Side-chain swaps in a nanobody against UPF0250 protein CUN60_10795

The target was the UPF0250 protein CUN60_10795 from Pseudomonadota.

Target sequence: MSENSKMEELLQFPCSFAIKIMGFNHPELIAEVSAIIIKHTEGFNHEKDLQYKLSRAGNYLSITANINATSKAQLDSIYLALNSHPLVKITL

Starting nanobody, numbered sequentially along the chain: DVQLQASGGGSVQAGGSLRLSCVASQNIRSFLLLGWYRQVPGSQRERVALIASRTTIYAGSVEGRFTISRDNAKNSIYLQMNNLKPEDSAVYYCRAEGFGPYWGQGTQVTVSS

This is the structural model for those sequences.
């Protein structure tokens, strides 16, 4: 069992959940991450609920997306879509 | 500073199709999240579709019937609307997300039964 699977078993839905994403410093990254999250959530406002910062070397963006997670299936769908995107390197 | 002009609305019988166009005054490669919205008088604007560089999003009421696309070379986004229903009647607007409250003029779509 991965650590992510064990944490998902302990979550009581709905809950506030912070998704961490690291991706390439590319002008399209924020919009693509935002679109993926909007597709799987309601009420997500990417201007308010998404924070990001540049890596020290400038090659990557570290993104925190704060969502209202409603189910394990929803979270799984979001992580699958994020991990499938070519601009995304790591999700936590 | 960015102007987006929607067009292509009109009247159509239920079951018909329309293609809406939205032309930007600037290179849309700079606009990261673009969308179509619609409004019936007395209601709030409803998001119909969004497009990033490749990811698309649709309202549940239009999924499978509407297709959003972008053509960066023509500075345009489009909304192909198939199998139109009377409840799709509205003024349709296009917007680049993150640009203030200005909506500009929309294009009227009227679907008769």

All structures here were computed, and the effects on binding were predicted by scoring those modelled interfaces, with nothing measured in the lab.

The first mutant changed the nanobody's serine 53 to glycine and glycine 98 to leucine. Ser53, in CDR2, had hydrogen-bonded to the target's Glu28 and Glu32, while the backbone of Gly98, in CDR3, had hydrogen-bonded to the target's Glu47. The pair was predicted to bind more weakly than the starting design, which remained the baseline. No reliable binding arrangement emerged. Removing a hydroxyl from beside the carboxylates could have been costly, as could putting a bulky side chain where the backbone approached the target, but the two effects could not be separated.

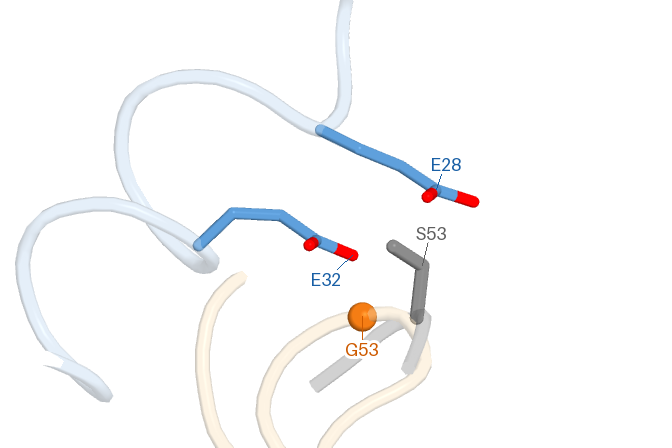
Serine 53 to glycine beside the target's Glu28 and Glu32, with the old side chain in gray, the new one in orange and target residues in blue. The close-ups each come from a single predicted structure, whose polar contacts are dashed; the text goes by what most predictions agree on, which may be fewer bonds.

Next came arginine 54 to asparagine, in CDR2. The arginine had rested against the target's Glu32 and His85, with a backbone hydrogen bond to Glu32. This mutant was inferior by the score and was dropped. Its position on the target was uncertain, so no new contacts could be trusted. Asparagine keeps the same backbone groups, which suggested that the side chain's reach or its positive charge had been useful near this acidic surface.

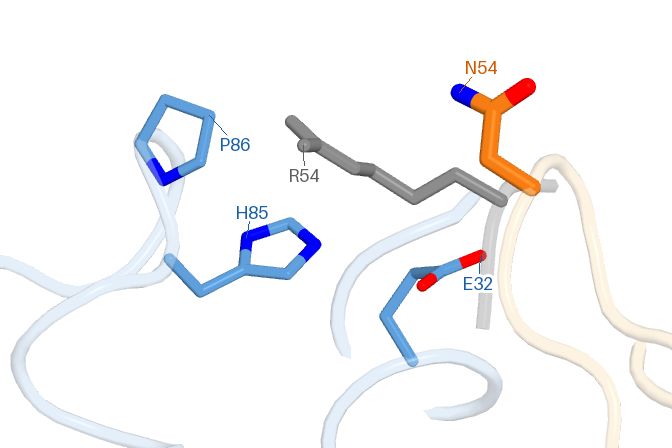
Arginine 54 to asparagine, with the target's Glu32, His85 and Pro86.

In CDR1, leucine 33 to serine altered a residue that had only grazed the target's Ala31, Ala35, Ile38 and His46. Predicted binding weakened, and the baseline stayed as it was. The model could not settle on a placement for this nanobody. Those target residues form a largely nonpolar patch, and even a loosely fitting leucine probably covered it better than a small, polar serine could.

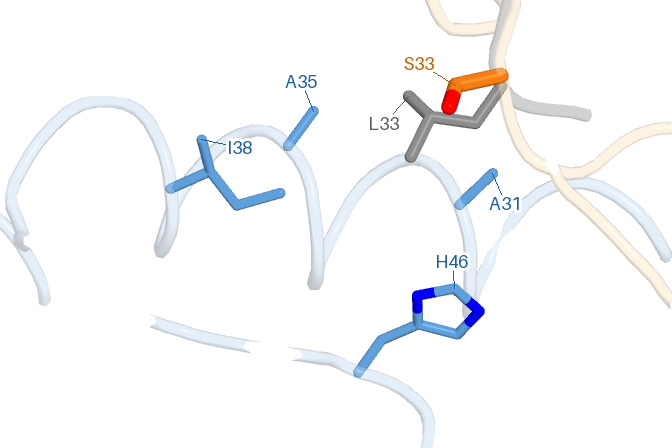
Leucine 33 to serine, with the target's Ala31, Ala35, Ile38 and His46.

Another mutant took arginine 54 to glutamate, reversing the charge of the residue that lay against the target's Glu32 and His85. It was predicted to bind more weakly than the baseline and was set aside. Again there was no dependable picture of the complex. A carboxylate near Glu32 would be expected to repel it, but since neutral asparagine had also done poorly, the loss of the long, basic side chain was the simpler explanation for both.

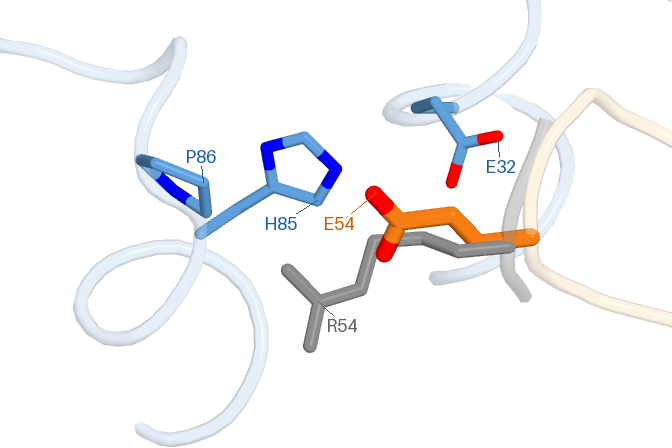
Arginine 54 to glutamate, with the target's Glu32, His85 and Pro86.

Proline 101 to serine changed a CDR3 residue that had made no consistent contact with the target. The mutant was superior by the score and became the baseline. Ser101 stayed off the target too, but other nanobody residues adjusted: Leu32 gained contact with the target's Ala31 and His46, Ser53 settled against Glu32, and Leu50 lost touch with Ile38. Proline restricts the backbone, so replacing it may have let the neighboring loops seat differently. That remained a guess, since nothing at position 101 directly explained the gain.

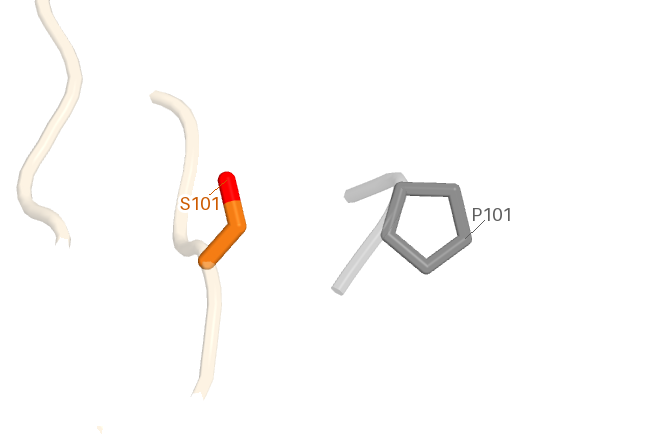
Proline 101 to serine, with the old nanobody laid onto the new pose and no target residue near enough to draw.

With Ser101 in place, glutamate 97 to asparagine removed a negative charge from CDR3, at a residue that had just brushed the target's His46. By the score this was inferior, and Glu97 was kept. The asparagine made only glancing contact with His46 and the target's Glu47. Removing an acid near another acid might have been expected to help, and these faint contacts did not explain why it hurt.

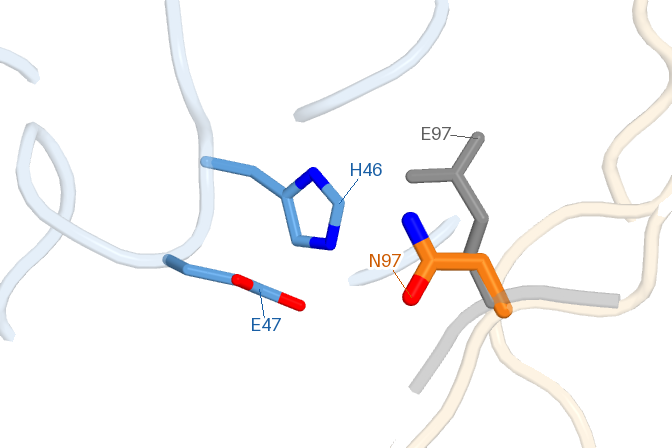
Glutamate 97 to asparagine, with the target's His46 and Glu47.

Alanine 52 to glycine was paired with phenylalanine 99 to leucine. Ala52, in CDR2, had sat against the target's Ala31 and Glu32, whereas Phe99, in CDR3, had no regular partner on the target. The combination was predicted to bind much more weakly and was discarded. It gave no trustworthy docked structure. Glycine would remove a snugly placed methyl group and loosen CDR2, a plausible cause, although Phe99 might also have been supporting the shape of its own loop.

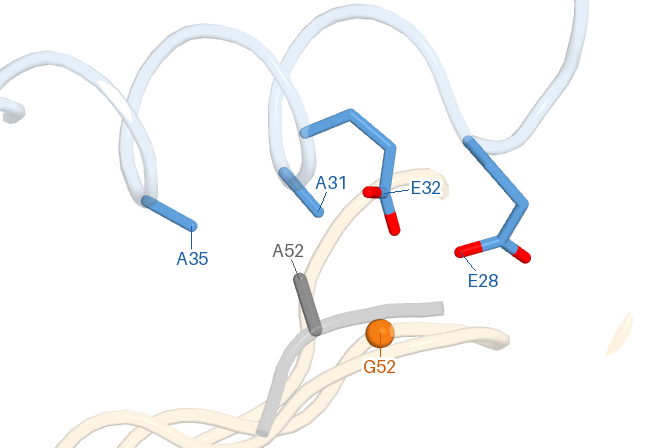
Alanine 52 to glycine, with the target's Glu28, Ala31, Glu32 and Ala35.

Serine 53 to lysine was tested alone. In the baseline, this serine lay against the target's Glu28 and Glu32 and hydrogen-bonded to both, with its backbone also bonding to Glu32. The result was far inferior by the score, so the serine stayed. The mutant could not be placed on the target with any certainty. A positive charge between glutamates looks attractive on paper, but lysine carries it at the end of a long chain. The site probably needed a short hydrogen-bond donor close to the backbone, which the earlier glycine also lacked.

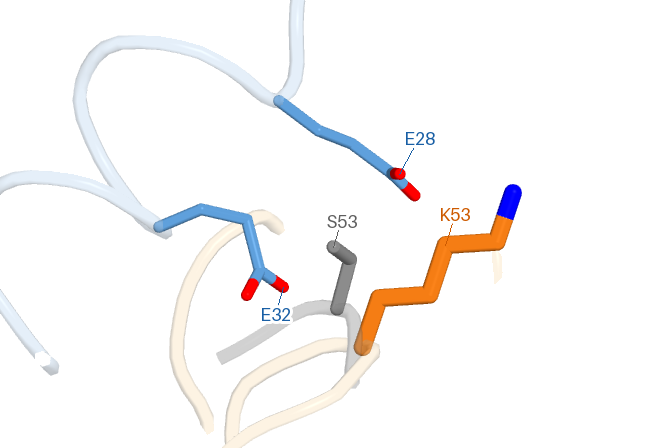
Serine 53 to lysine, with the target's Glu28 and Glu32.

Two neighboring CDR1 swaps followed, leucine 32 to methionine and leucine 33 to phenylalanine. Leu32 had rested on the target's Ile30, Ala31 and His46, and Leu33 had only skimmed Ala31, Ala35, Ile38 and His46. Together they were predicted to bind more tightly, and both entered the baseline. Met32 kept the leucine's partners, while Phe33 pressed firmly against the residues its predecessor had skimmed and reached the target's Ser34 as well. The nanobody's Thr55 also gained contact with the target's Ile36. An aromatic ring filling spare room along the helix would fit both this result and the earlier setback with serine, although the methionine's share was never isolated.

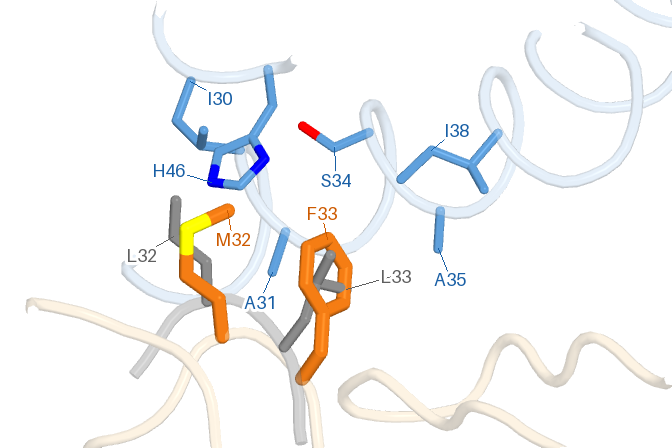
Leucine 33 to phenylalanine and leucine 32 to methionine, with the target's Ile30, Ala31, Ser34, Ala35, Ile38 and His46.

Isoleucine 57 to valine trimmed one carbon from a CDR2 side chain that had leaned on the target's Ala35, Ile38 and Lys39. This proved superior by the score and was carried forward. Val57 still met Ile38 and Lys39 but no longer reached Ala35. Elsewhere in the nanobody, Ser53 lost its close packing with the target's Glu32, and Thr56 lost a backbone hydrogen bond to Lys39. The smaller branched residue may have fitted more comfortably, but the contacts showed only losses and did not account for the improvement.

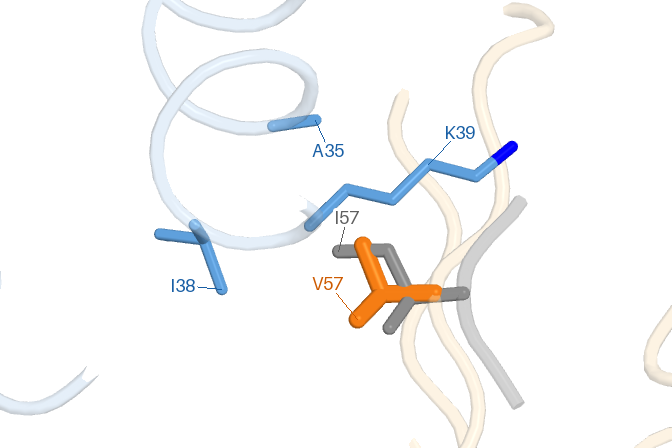
Isoleucine 57 to valine, with the target's Ala35, Ile38 and Lys39.

Serine 30 to arginine introduced a positive charge at a CDR1 position that had no lasting contact with the target. Predicted binding was essentially unchanged, and the swap was not adopted. The arginine found no steady partner either, so it was probably too far from the target's acidic residues for its charge to matter.

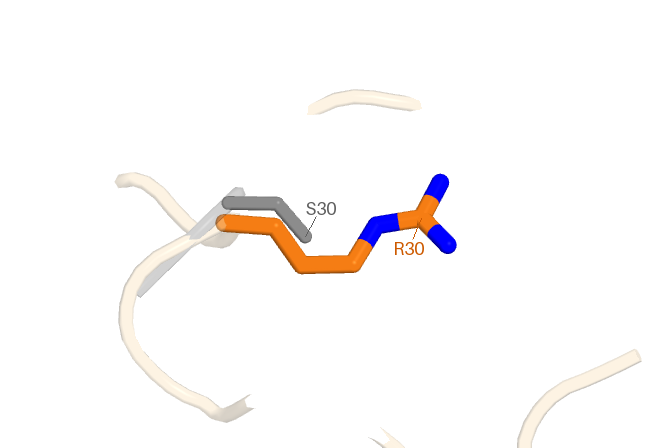
Serine 30 to arginine, with no target residue near enough to draw.

Valine 57 to proline replaced the side chain that now lay against the target's Ile38 and Lys39. This mutant was predicted to bind far more weakly, and Val57 was retained. Proline touched both of those residues plus Ala35. The nanobody even gained a salt bridge from Arg95 to the target's Glu47, a hydrogen bond from Glu97 to His46, and contact between Arg47 and Ile38. However, its Met32 came away from Ala31 and His46, and its Phe33 from Ala35. Proline's rigid ring and missing backbone NH may have distorted the end of CDR2 and unseated the CDR1 packing, a loss the new polar contacts apparently could not offset.

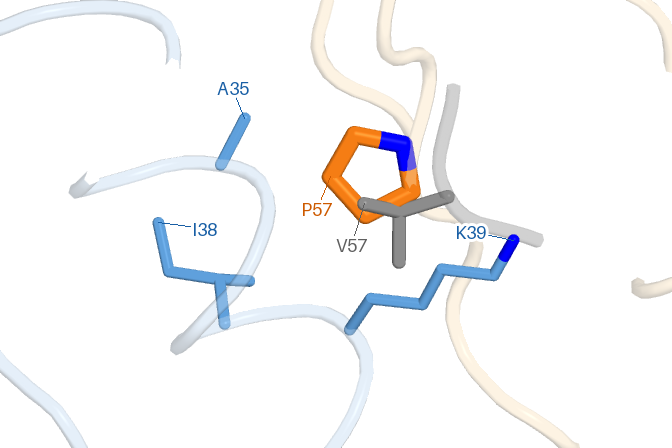
Valine 57 to proline, with the target's Ala35, Ile38 and Lys39.

The next mutant combined methionine 32 to threonine with threonine 55 to phenylalanine. Met32 had covered the target's Ile30, Ala31 and His46. Thr55, in CDR2, had hydrogen-bonded to the target's Glu32 through both side chain and backbone while nestling against Ala35 and Ile36. The score put this pair far below the baseline, and neither swap was kept. The nanobody moved on the target, with Thr32 no longer reaching His46 and Phe55 giving up the Glu32 bonds to lie on Ala31, Ser34, Ala35 and Ile38. Its Phe33 lost Ala31, Ala35 and Ile38 and met the target's Ile30 instead, while its Tyr37 hydrogen-bonded to the target's Glu47. The new ring seemed to have displaced Phe33 from its patch, though the shorter residue at 32 could also have contributed.

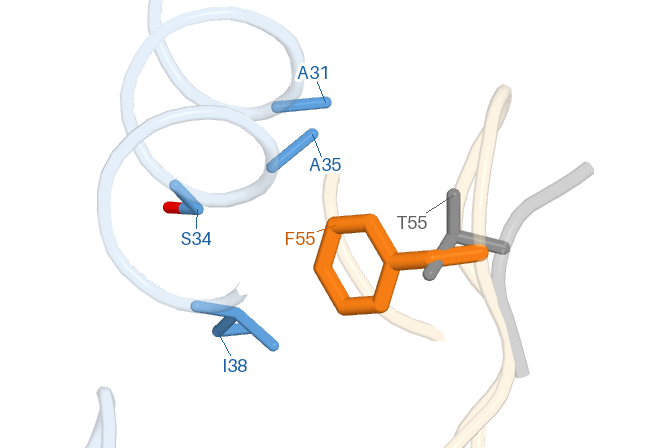
Threonine 55 to phenylalanine, with the old nanobody laid onto the new pose, beside the target's Ala31, Ser34, Ala35 and Ile38.

Threonine 55 to serine was then tried with threonine 56 to valine. Thr55 had bonded to the target's Glu32 and rested on Ala35 and Ile36, while Thr56 had made only slight contact with Lys39. Much weaker binding was predicted, leaving the baseline unchanged. No convincing complex was obtained. Serine keeps the hydroxyl but lacks the methyl group that may have held it in position, and valine removes the hydroxyl at 56 and may alter the loop. Either swap could have been responsible.

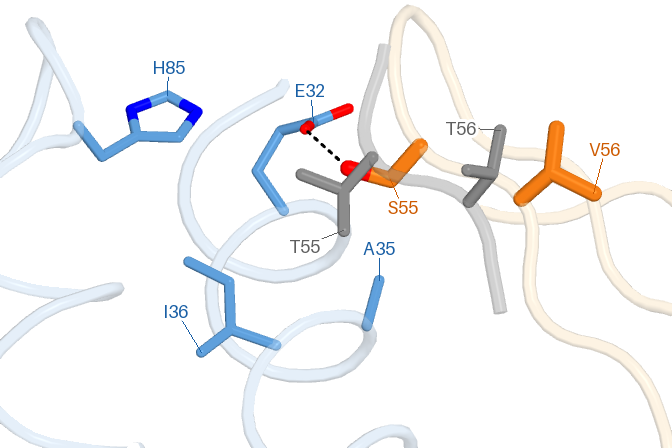
Threonine 55 to serine and threonine 56 to valine, with the target's Glu32, Ala35, Ile36 and His85.

Phenylalanine 33 to tyrosine came together with arginine 54 to lysine. Phe33 had covered the target's Ala31, Ser34, Ala35, Ile38 and His46, and Arg54 had lain along Glu32, His85 and Pro86, its backbone bonded to Glu32. The mutant was about level with the baseline by the score and did not replace it. Tyr33 hydrogen-bonded to Ser34 and His46 and stayed against Ile38, but lost Ala31 and Ala35. Lys54 kept the backbone bond and the His85 contact only, and the nanobody's Gly98 gained a backbone hydrogen bond to His46. New polar bonds may have balanced the lost packing. The result also fitted a preference for a long, basic residue at 54.

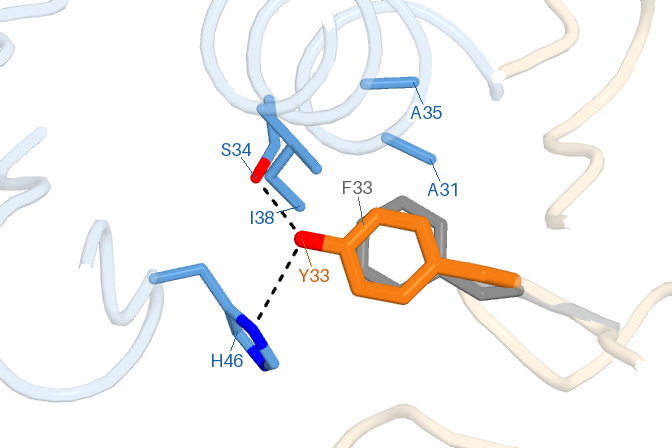
Phenylalanine 33 to tyrosine, with the target's Ala31, Ser34, Ala35, Ile38 and His46.

Phenylalanine 33 to tyrosine was also paired with threonine 55 to arginine. These swaps replaced the ring covering the target's helix from Ala31 to Ile38, and the threonine that bonded to Glu32 beside Ala35 and Ile36. This combination was predicted to bind much more weakly and was rejected. Its binding geometry was too uncertain to interpret. Because Tyr33 had been tolerated alongside Lys54, suspicion fell mainly on Arg55, which was probably too large for a site fitted to threonine, despite the nearby glutamate.

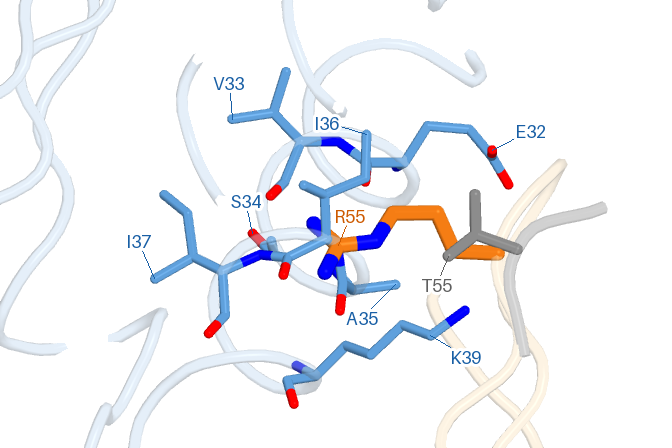
Threonine 55 to arginine, with the mutant laid onto the earlier design's pose, beside the target's helix from Glu32 to Lys39.

The best design overall carried leucine 32 to methionine, leucine 33 to phenylalanine, isoleucine 57 to valine and proline 101 to serine. It was far superior to the starting nanobody by the score, and its interface was modelled with confidence.

Final sequence: DVQLQASGGGSVQAGGSLRLSCVASQNIRSFMFLGWYRQVPGSQRERVALIASRTTVYAGSVEGRFTISRDNAKNSIYLQMNNLKPEDSAVYYCRAEGFGSYWGQGTQVTVSS

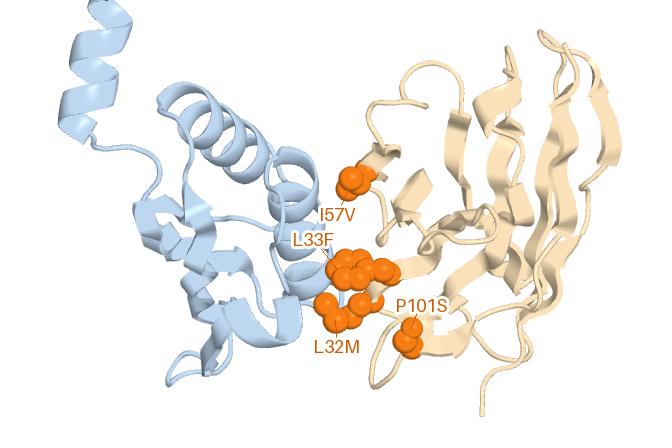
The whole final complex, with the target in pale blue, the nanobody in pale orange and the side chains that differ from the start as orange spheres.

For this target, the predictions favored a nanobody that hydrogen-bonded to Glu28 and Glu32 while covering the adjacent nonpolar helix face and His46. CDR2 supplied the polar anchor, with small Ala52 against the helix, Ser53 bonding to both glutamates, and Thr55 bonding to Glu32 while touching Ala35 and Ile36. Position 54 did best with a long, basic side chain reaching the target's His85. The nonpolar cover came from methionine at 32 and an aromatic ring at 33, with Leu50 and a compact valine at 57 meeting the target's Ile38. In CDR3, serine was preferred to proline at 101, and glutamate to asparagine at 97, even though Glu97 sat near the target's Glu47.

The predictions argued against a small polar residue at 33, lysine at 53, asparagine or glutamate at 54, and proline at 57. Every mutant that replaced Thr55 fared much worse, though each also carried a second swap. Extra charge or extra contacts alone were no guarantee of improvement, and the favored designs kept the CDR2 hydrogen bonds to the glutamates and the CDR1 packing intact together.